User: The target is a pentapeptide repeat-containing protein from Aurantimonadaceae.

Target sequence: MNFNVRPLAEARPPHEFDFEGAVLRTLDFTGINFTSANLKRTDARKTIFARVNFRNADLTGADLRGADLTGARNLTIEQLQSAVIDETTRLPDYIDRSKLTLAAAG

Starting nanobody, numbered sequentially along the chain: QVQLQESGGGLVQAGGSLRLSCAASGNIFSGRSMGWYRQAPGKEREFVAAISWSGSTVYADSVKGRFTISRDNAKNTVYLQMNSLKPEDTAVYYCASGTPRYWGQGTQVTVSS

Backbone model:
């Protein structure tokens, strides 16, 4: 009996919240659980994502310049590399910035 | 032409309750997540709660257990039931569609100690 086995079927699970293309500039999402959220191509410049849970969230093309990701949980290098970040993006301590390609300023 | 209209704000003592309502036009409500945000003086606007079209909810840590978001899809209306209110909840509360491109005018909630 194996209640924890999942089929290998989908490349991407269904999103709980769909913010694709949304303008999120300067909003404060501190502590929000964005597990599996669709954040593709969001304008998230200067958005506060402090302590946000990004497990399985899709950040492809999200503009995170100036965003505050301090204390963010389950955030991966792959997610960040799929997004637009620069030197003003604040990252959680466990992220090695040397592994990231940054957007040019401005 | 008003696309979102918040109501239900007011003055309430700490420990009290208020229920906010947001009436939305159908073109920005149907099939979309709806959310509540708030902004206190001198602070950035912050996320409070969202509810998906299917009824899944997410809450800011500061309001979990005290606030409940709900929706009535037949009436294009989203609600925020606010219980156990604290002075820290004092803010203008805004309704937004799931892509927060469309905002209401806001409703003031003031919680006295």
């Amino acid at each position: 009996m194996n209640f924890n086995v999942r089929p290998l079927a989908e490349a991407r699970p269904p999103h709980e919240f769909d913010f694709e293309g949304a303008v999120l500039r300067t909003l404060d999402f501190t502590g929000i659980n964005f597990t599996s959220a669709n954040l593709k191509r969001t304008d998230a410049r200067k958005t506060i994502f402090a302590r946000v849970n990004f497990r399985n969230a899709d950040l492809t093309g999200a503009d995170l310049r100036g965003a505050d990701l301090t204390g963010a949980r389950n955030l991966t290098i792959e997610q960040l590399q799929s997004a637009v970040i620069d030197e003003t993006t604040r990252l959680p301590d466990y992220i090695d910035r040397s592994k990231l390609t940054l957007a040019a300023a401005g | 032409q008003v696309q979102l209209q918040e109501s239900g704000g007011g003055l309430v003592q700490a420990g009290g309750s208020l229920r906010l309502s947001c009436a939305a036009s159908g073109n920005i409500f149907s099939g979309r997540s709806m959310g509540w945000y708030r902004q206190a003086p001198g602070k950035e606007r912050e996320f409070v709660a969202a509810i998906s079209w299917s009824g899944s909810t997410v809450y800011a840590d500061s309001v979990k257990g005290r606030f409940t978001i709900s929706r009535d899809n037949a009436k294009n209306t989203v609600y925020l039931q606010m219980n156990s209110l604290k002075p820290e909840d004092t803010a203008v509360y805004y309704c937004a569609s799931g892509t927060p491109r469309y905002w209401g005018q806001g409703t003031q909630v003031t919680v006295s100690s």

Reply: All structures and outcomes here are computed, with each verdict resting on a modelled interface rather than an experiment.

User: The first step is S33→Y + Y59→F. Binder S33, in CDR1, grazes target F17 and D18, while Y59, in CDR2, grazes target I32. What happens?

Reply: The pair is predicted to impair binding, so the starting design remains the template. No reliable pose emerges. A tyrosine at 33 may crowd the target loop, but neither mutation is tested alone.

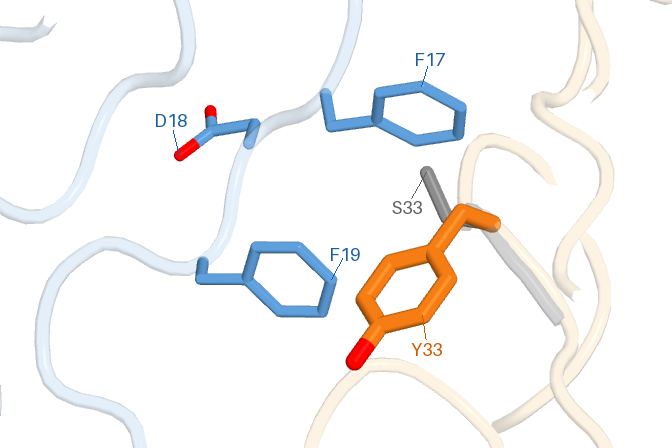
S33→Y overlaid on the earlier pose near target F17, D18 and F19, with the old side chain gray, the new one orange and target residues blue. Here and below, any dashes link polar atoms that lie close in one sampled model; the description keeps to bonds found in a majority of the models.

User: What about S52→F? This CDR2 serine rests against target F17.

Reply: Computed binding goes down, and the nanobody's placement becomes uncertain. Aromatic rings can stack, but this one probably fits poorly beside target F17 in these surroundings.

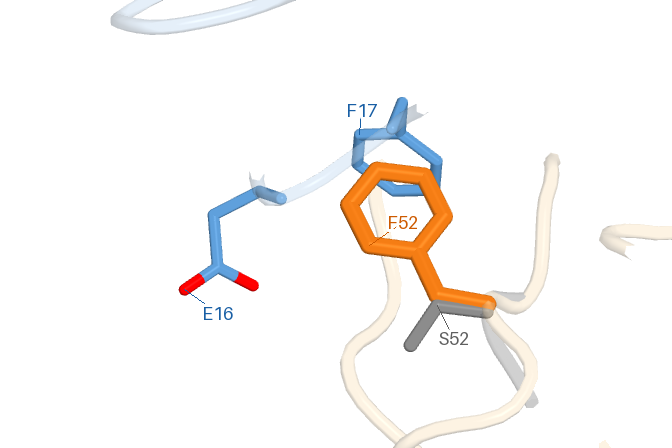
S52→F overlaid on the earlier pose, with target E16 and F17.

User: Next is A50→W + G98→I. A50 in CDR2 lies against target F17, and G98 in CDR3 just reaches target F19.

Reply: This variant underperforms in silico and has no trustworthy pose. Both mutations put bulk where there was little, so crowding at either site is plausible.

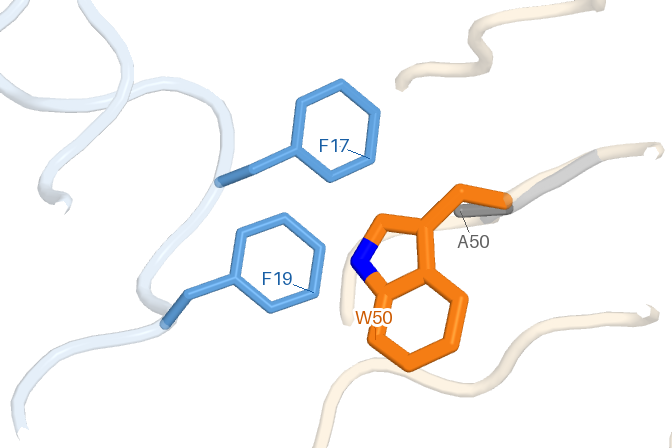
A50→W overlaid on the earlier pose, with target F17 and F19.

User: And S33→R + T99→W? S33 skims target F17 and D18, and T99 in CDR3 contacts target A22.

Reply: Predicted affinity is lower. Arginine could in principle pair with target D18, but there is no dependable pose to support that. Either new side chain may be too large.

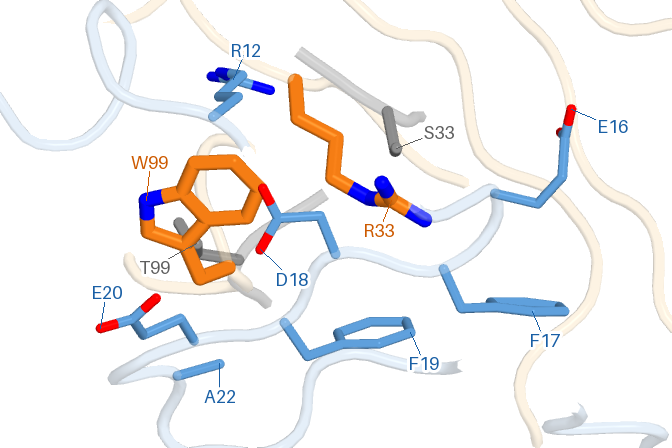
S33→R + T99→W, with target R12, E16 through E20, and A22.

User: How does S56→V fare? In CDR2, S56 hydrogen-bonds to target E16.

Reply: Computed binding is about the same, and the template stays. Valine trades the hydrogen bond for packing against target E16 and F17. Binder S33, S52 and V58 gain packing, while framework E46 leaves the like-charged target D28 and T99 leaves target A22. The hydrogen bond appears replaceable.

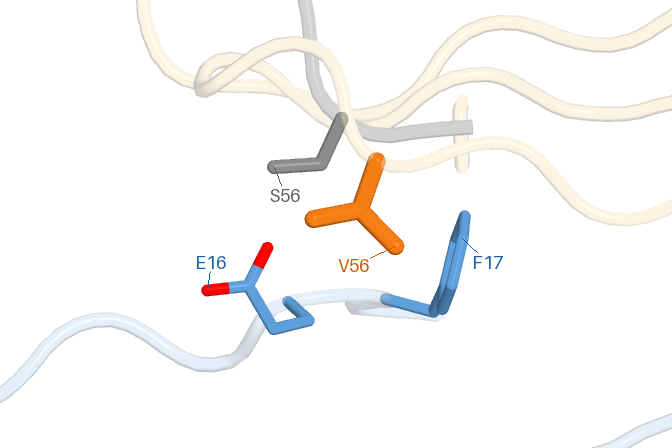
S56→V, with target E16 and F17.

User: Consider S33→G + V58→S. S33 lightly touches target F17 and D18, and V58 in CDR2 sits against target F17 and N33.

Reply: The combination underperforms in silico, with no clear docking arrangement. Losing valine's nonpolar cover for target F17 could be responsible, as could a more flexible CDR1.

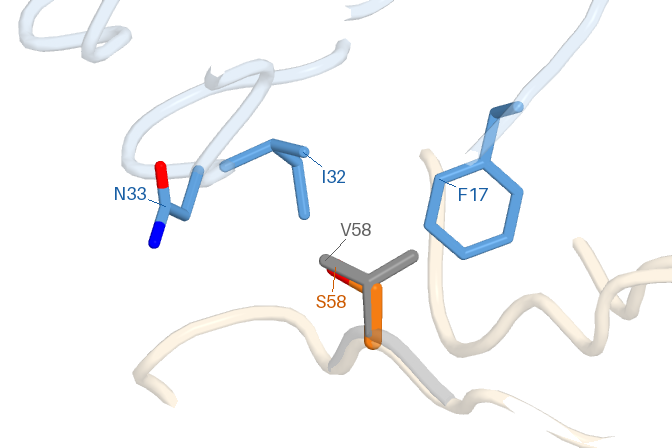
V58→S overlaid on the earlier pose, with target F17, I32 and N33.

User: What does S52→I do to the serine's spot against target F17?

Reply: It is predicted to impair binding, and the complex is no longer modelled with confidence. Isoleucine branches close to the backbone, which may be awkward here even beside a hydrophobic ring.

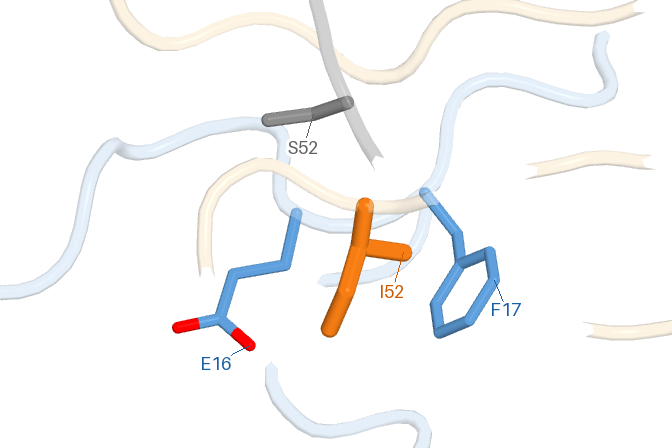
S52→I, with target E16 and F17.

User: Now S33→T + S56→I. S33 brushes target F17 and D18, and S56 hydrogen-bonds to target E16.

Reply: Predicted affinity holds level, so neither is kept. T33 settles against target F17, and I56 and S52 against target E16, while framework W103 loses target L27. The gains and losses may cancel.

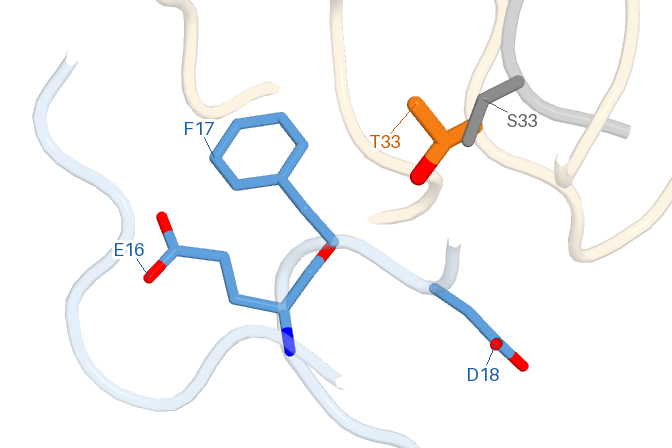
S33→T, with target E16, F17 and D18.

User: What about I51→S + S56→I? I51 in CDR2 hardly reaches target F17, and S56 has its bond to target E16.

Reply: The variant roughly matches the template in silico and is not carried forward. S51 stays marginal, I56 leans on target E16, and S33 gains packing with target F17. Position 51 seems to contribute little directly.

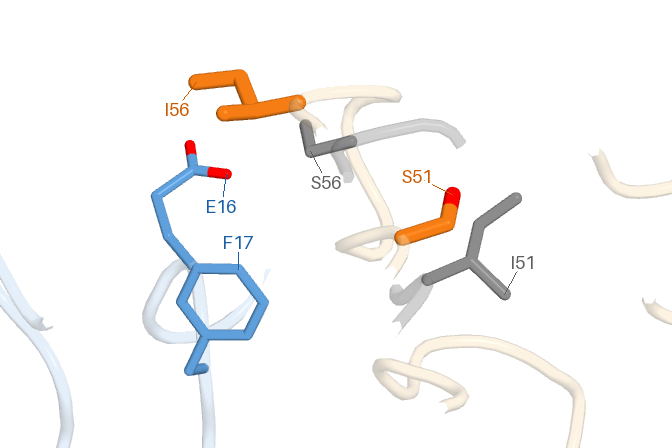
I51→S + S56→I, with target E16 and F17.

User: Take S52→Y + V58→Q. Both original residues contact target F17, and V58 also meets target N33.

Reply: Computed binding is essentially unchanged, leaving the template in place. Y52 lies against target E16 and F17. Q58 keeps valine's contacts and hydrogen-bonds to the backbone of target N33. Framework F47 gains target F17, while S56 loses its bond to target E16. A ring can therefore fit at 52, perhaps helped by its hydroxyl or offset by the glutamine.

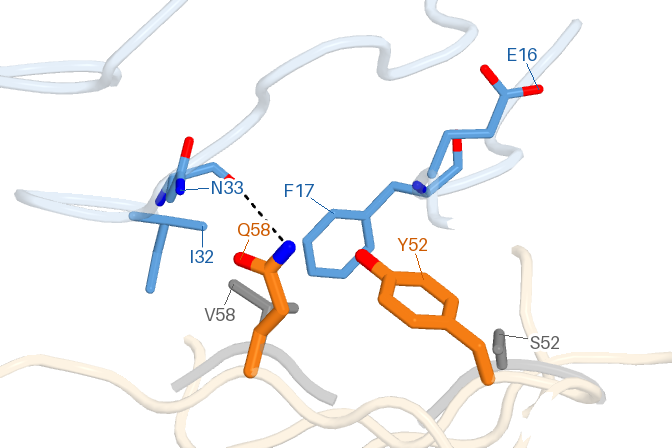
S52→Y + V58→Q, with target E16, F17, I32 and N33.

User: And S33→I + V58→Y? S33 grazes target F17 and D18, and V58 rests on target F17 and N33.

Reply: Predicted affinity drops, and no convincing pose is found. Tyrosine may overfill the space at 58, though I33 could equally be at fault.

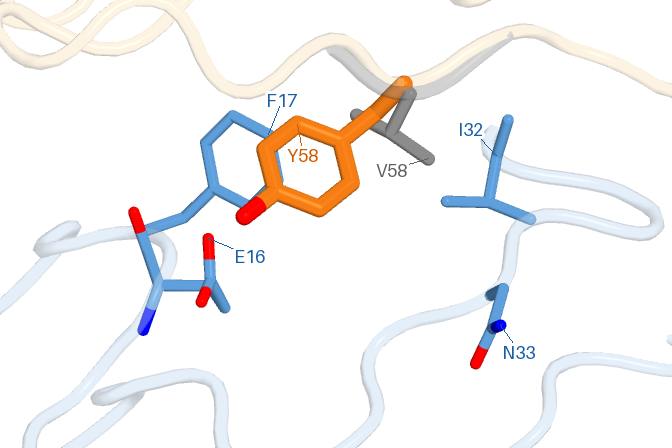
V58→Y overlaid on the earlier pose, with target E16, F17, I32 and N33.

User: A50→S + S52→I changes two CDR2 residues that sit against target F17. What follows?

Reply: Computed binding falls, with the pose unresolved. S52→I is unfavorable alone and may account for this, so the effect of serine at 50 is unclear.

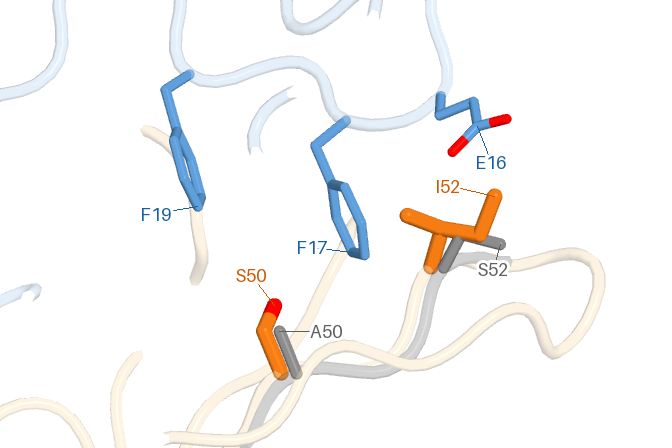
A50→S + S52→I, with target E16, F17 and F19.

User: Next is Y59→F + P100→Q. Y59 skims target I32, and P100 in CDR3 presses against target L24.

Reply: This pair is predicted to improve binding and becomes the template. F59 still skims target I32, and Q100 only brushes target A22. Elsewhere, S33 gains a hydrogen bond to the backbone of target D18 and framework Y37 meets target L27, while T99 loses target A22. The new side chains' contacts explain little. Removing proline may let CDR3 resettle, but neither mutation is isolated.

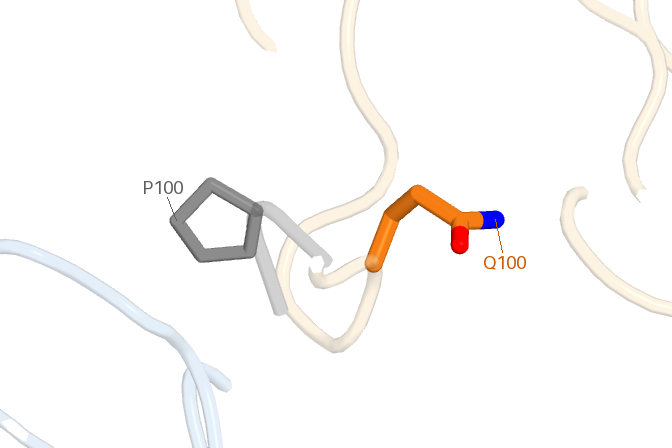
P100→Q with the old binder overlaid on the new pose, where no target residue is near enough to draw.

User: On that template, what does V58→I do? Here the valine contacts target F17.

Reply: It outperforms the template in silico and is carried forward. I58 keeps the contact with target F17, and S56 now lies against that ring too. The extra carbon probably makes the hydrophobic fit snugger.

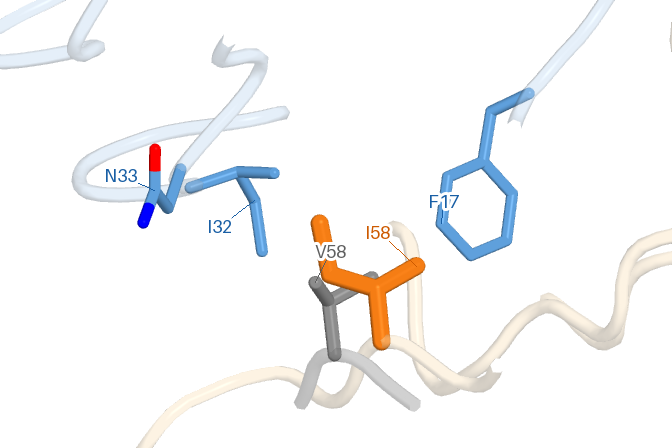
V58→I, with target F17, I32 and N33.

User: How about A50→V, at the alanine touching target F17?

Reply: Predicted affinity is lower, so alanine stays. Valine reaches target F17 and F19, and I58 gains target I32. Added contacts do not explain the decline, though valine may strain a tight space.

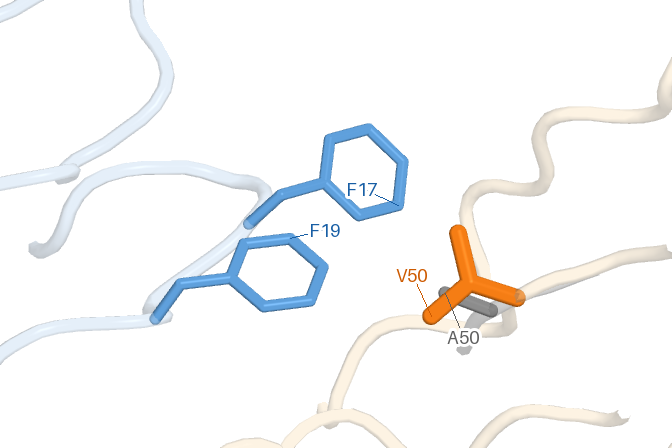
A50→V, with target F17 and F19.

User: Now S52→I + G98→V. In this template S52 hydrogen-bonds to target E16 and contacts F17, while G98 lightly touches target D18, F19, E20 and A22.

Reply: Computed binding goes down sharply, and no credible pose remains. Isoleucine cannot make serine's hydrogen bond, and valine may crowd the loop or restrict a backbone that needs glycine. Their shares cannot be separated.

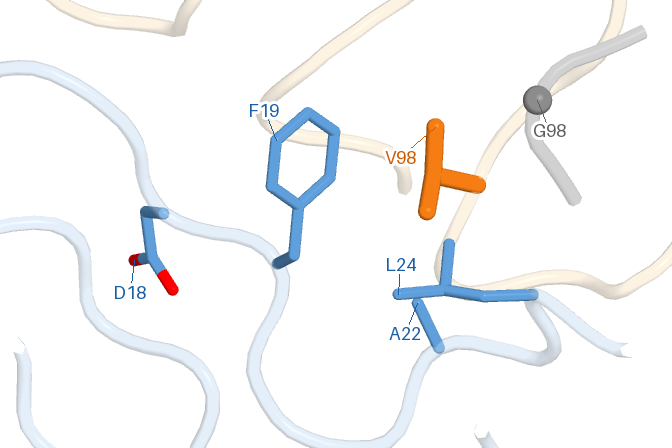
G98→V, with target D18, F19, A22 and L24.

User: What about S52→T, replacing the same serine that bonds to target E16 and touches F17?

Reply: It underperforms in silico. Threonine rests against both residues without the hydrogen bond. S33 loses its bond to target D18 and S56 loses target F17, although I58 gains target I32. As with isoleucine, branching near the backbone may disturb the fit.

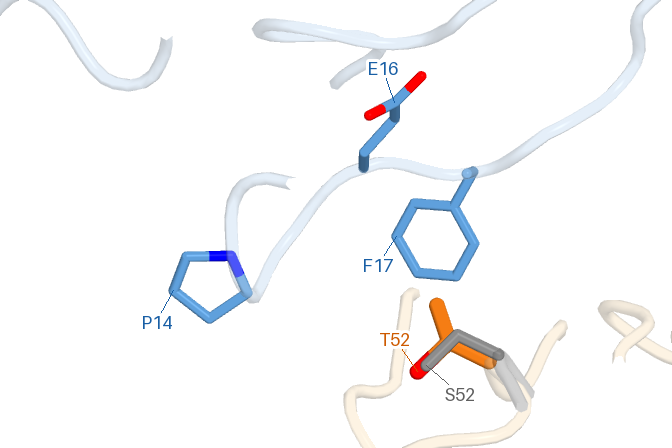
S52→T, with target P14, E16 and F17.

User: And F29→L + S56→N? Binder F29, in CDR1, has no consistent target contact, while S56 bonds to target E16 and touches F17.

Reply: Predicted affinity is much higher, making this the template. L29 still lacks a stable contact, and N56 keeps target F17 without the bond to E16. T99 gains a backbone-to-backbone hydrogen bond with target D18, and I58 reaches target I32. Framework R45 leaves target L27 and D28 to bond with the backbone of target V23, and Y37 loses target F29. This suggests the nanobody shifts to a better seat, though neither mutation can be credited alone.

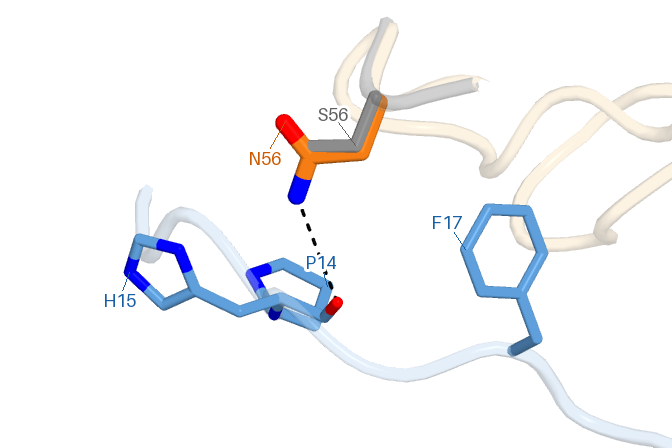
S56→N with the old binder overlaid on the new pose, showing target P14, H15 and F17.

User: Which design is best overall, and what does this target want?

Reply: The best carries F29→L + S56→N + V58→I + Y59→F + P100→Q, with a confidently modelled interface and predicted binding far above the starting design's.

Its sequence: QVQLQESGGGLVQAGGSLRLSCAASGNILSGRSMGWYRQAPGKEREFVAAISWSGNTIFADSVKGRFTISRDNAKNTVYLQMNSLKPEDTAVYYCASGTQRYWGQGTQVTVSS

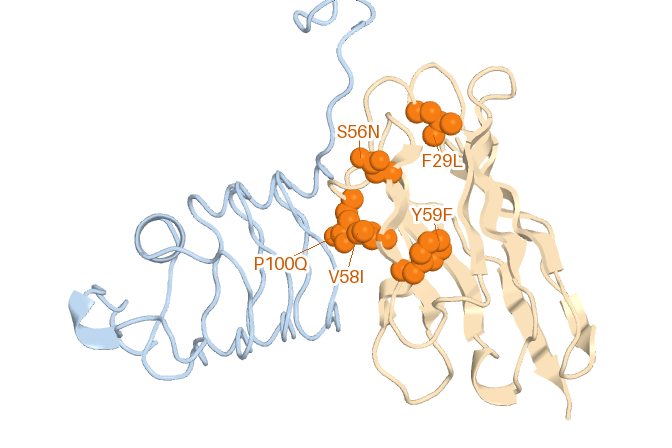
The whole final complex, with the target pale blue, the binder pale orange and side chains that differ from the start as orange spheres.

The predictions favor a close fit around target F17, formed by binder S33, A50, S52, N56 and I58. Small residues suit 33, 50 and 52. A medium hydrophobic side chain suits 58, where isoleucine also reaches target I32 and F34 and is the only gain traced to a single mutation. Position 56 tolerates several side chains, with asparagine favored alongside L29.

They also favor hydrogen bonds to the target's loop backbone, from binder S33 and T99 to D18 and from binder R45 and Q100 to V23. Around these, binder W53 covers target P14, and the framework contributes Y37 against target L27, F47 against target F29 and I32, and E44 bonded to target T26.

The predictions argue against enlarging A50, or placing phenylalanine, isoleucine or threonine at 52. Bulk at 33, 98 or 99, glycine at 33, and serine or tyrosine at 58 also look unfavorable, though that evidence comes only from paired mutations.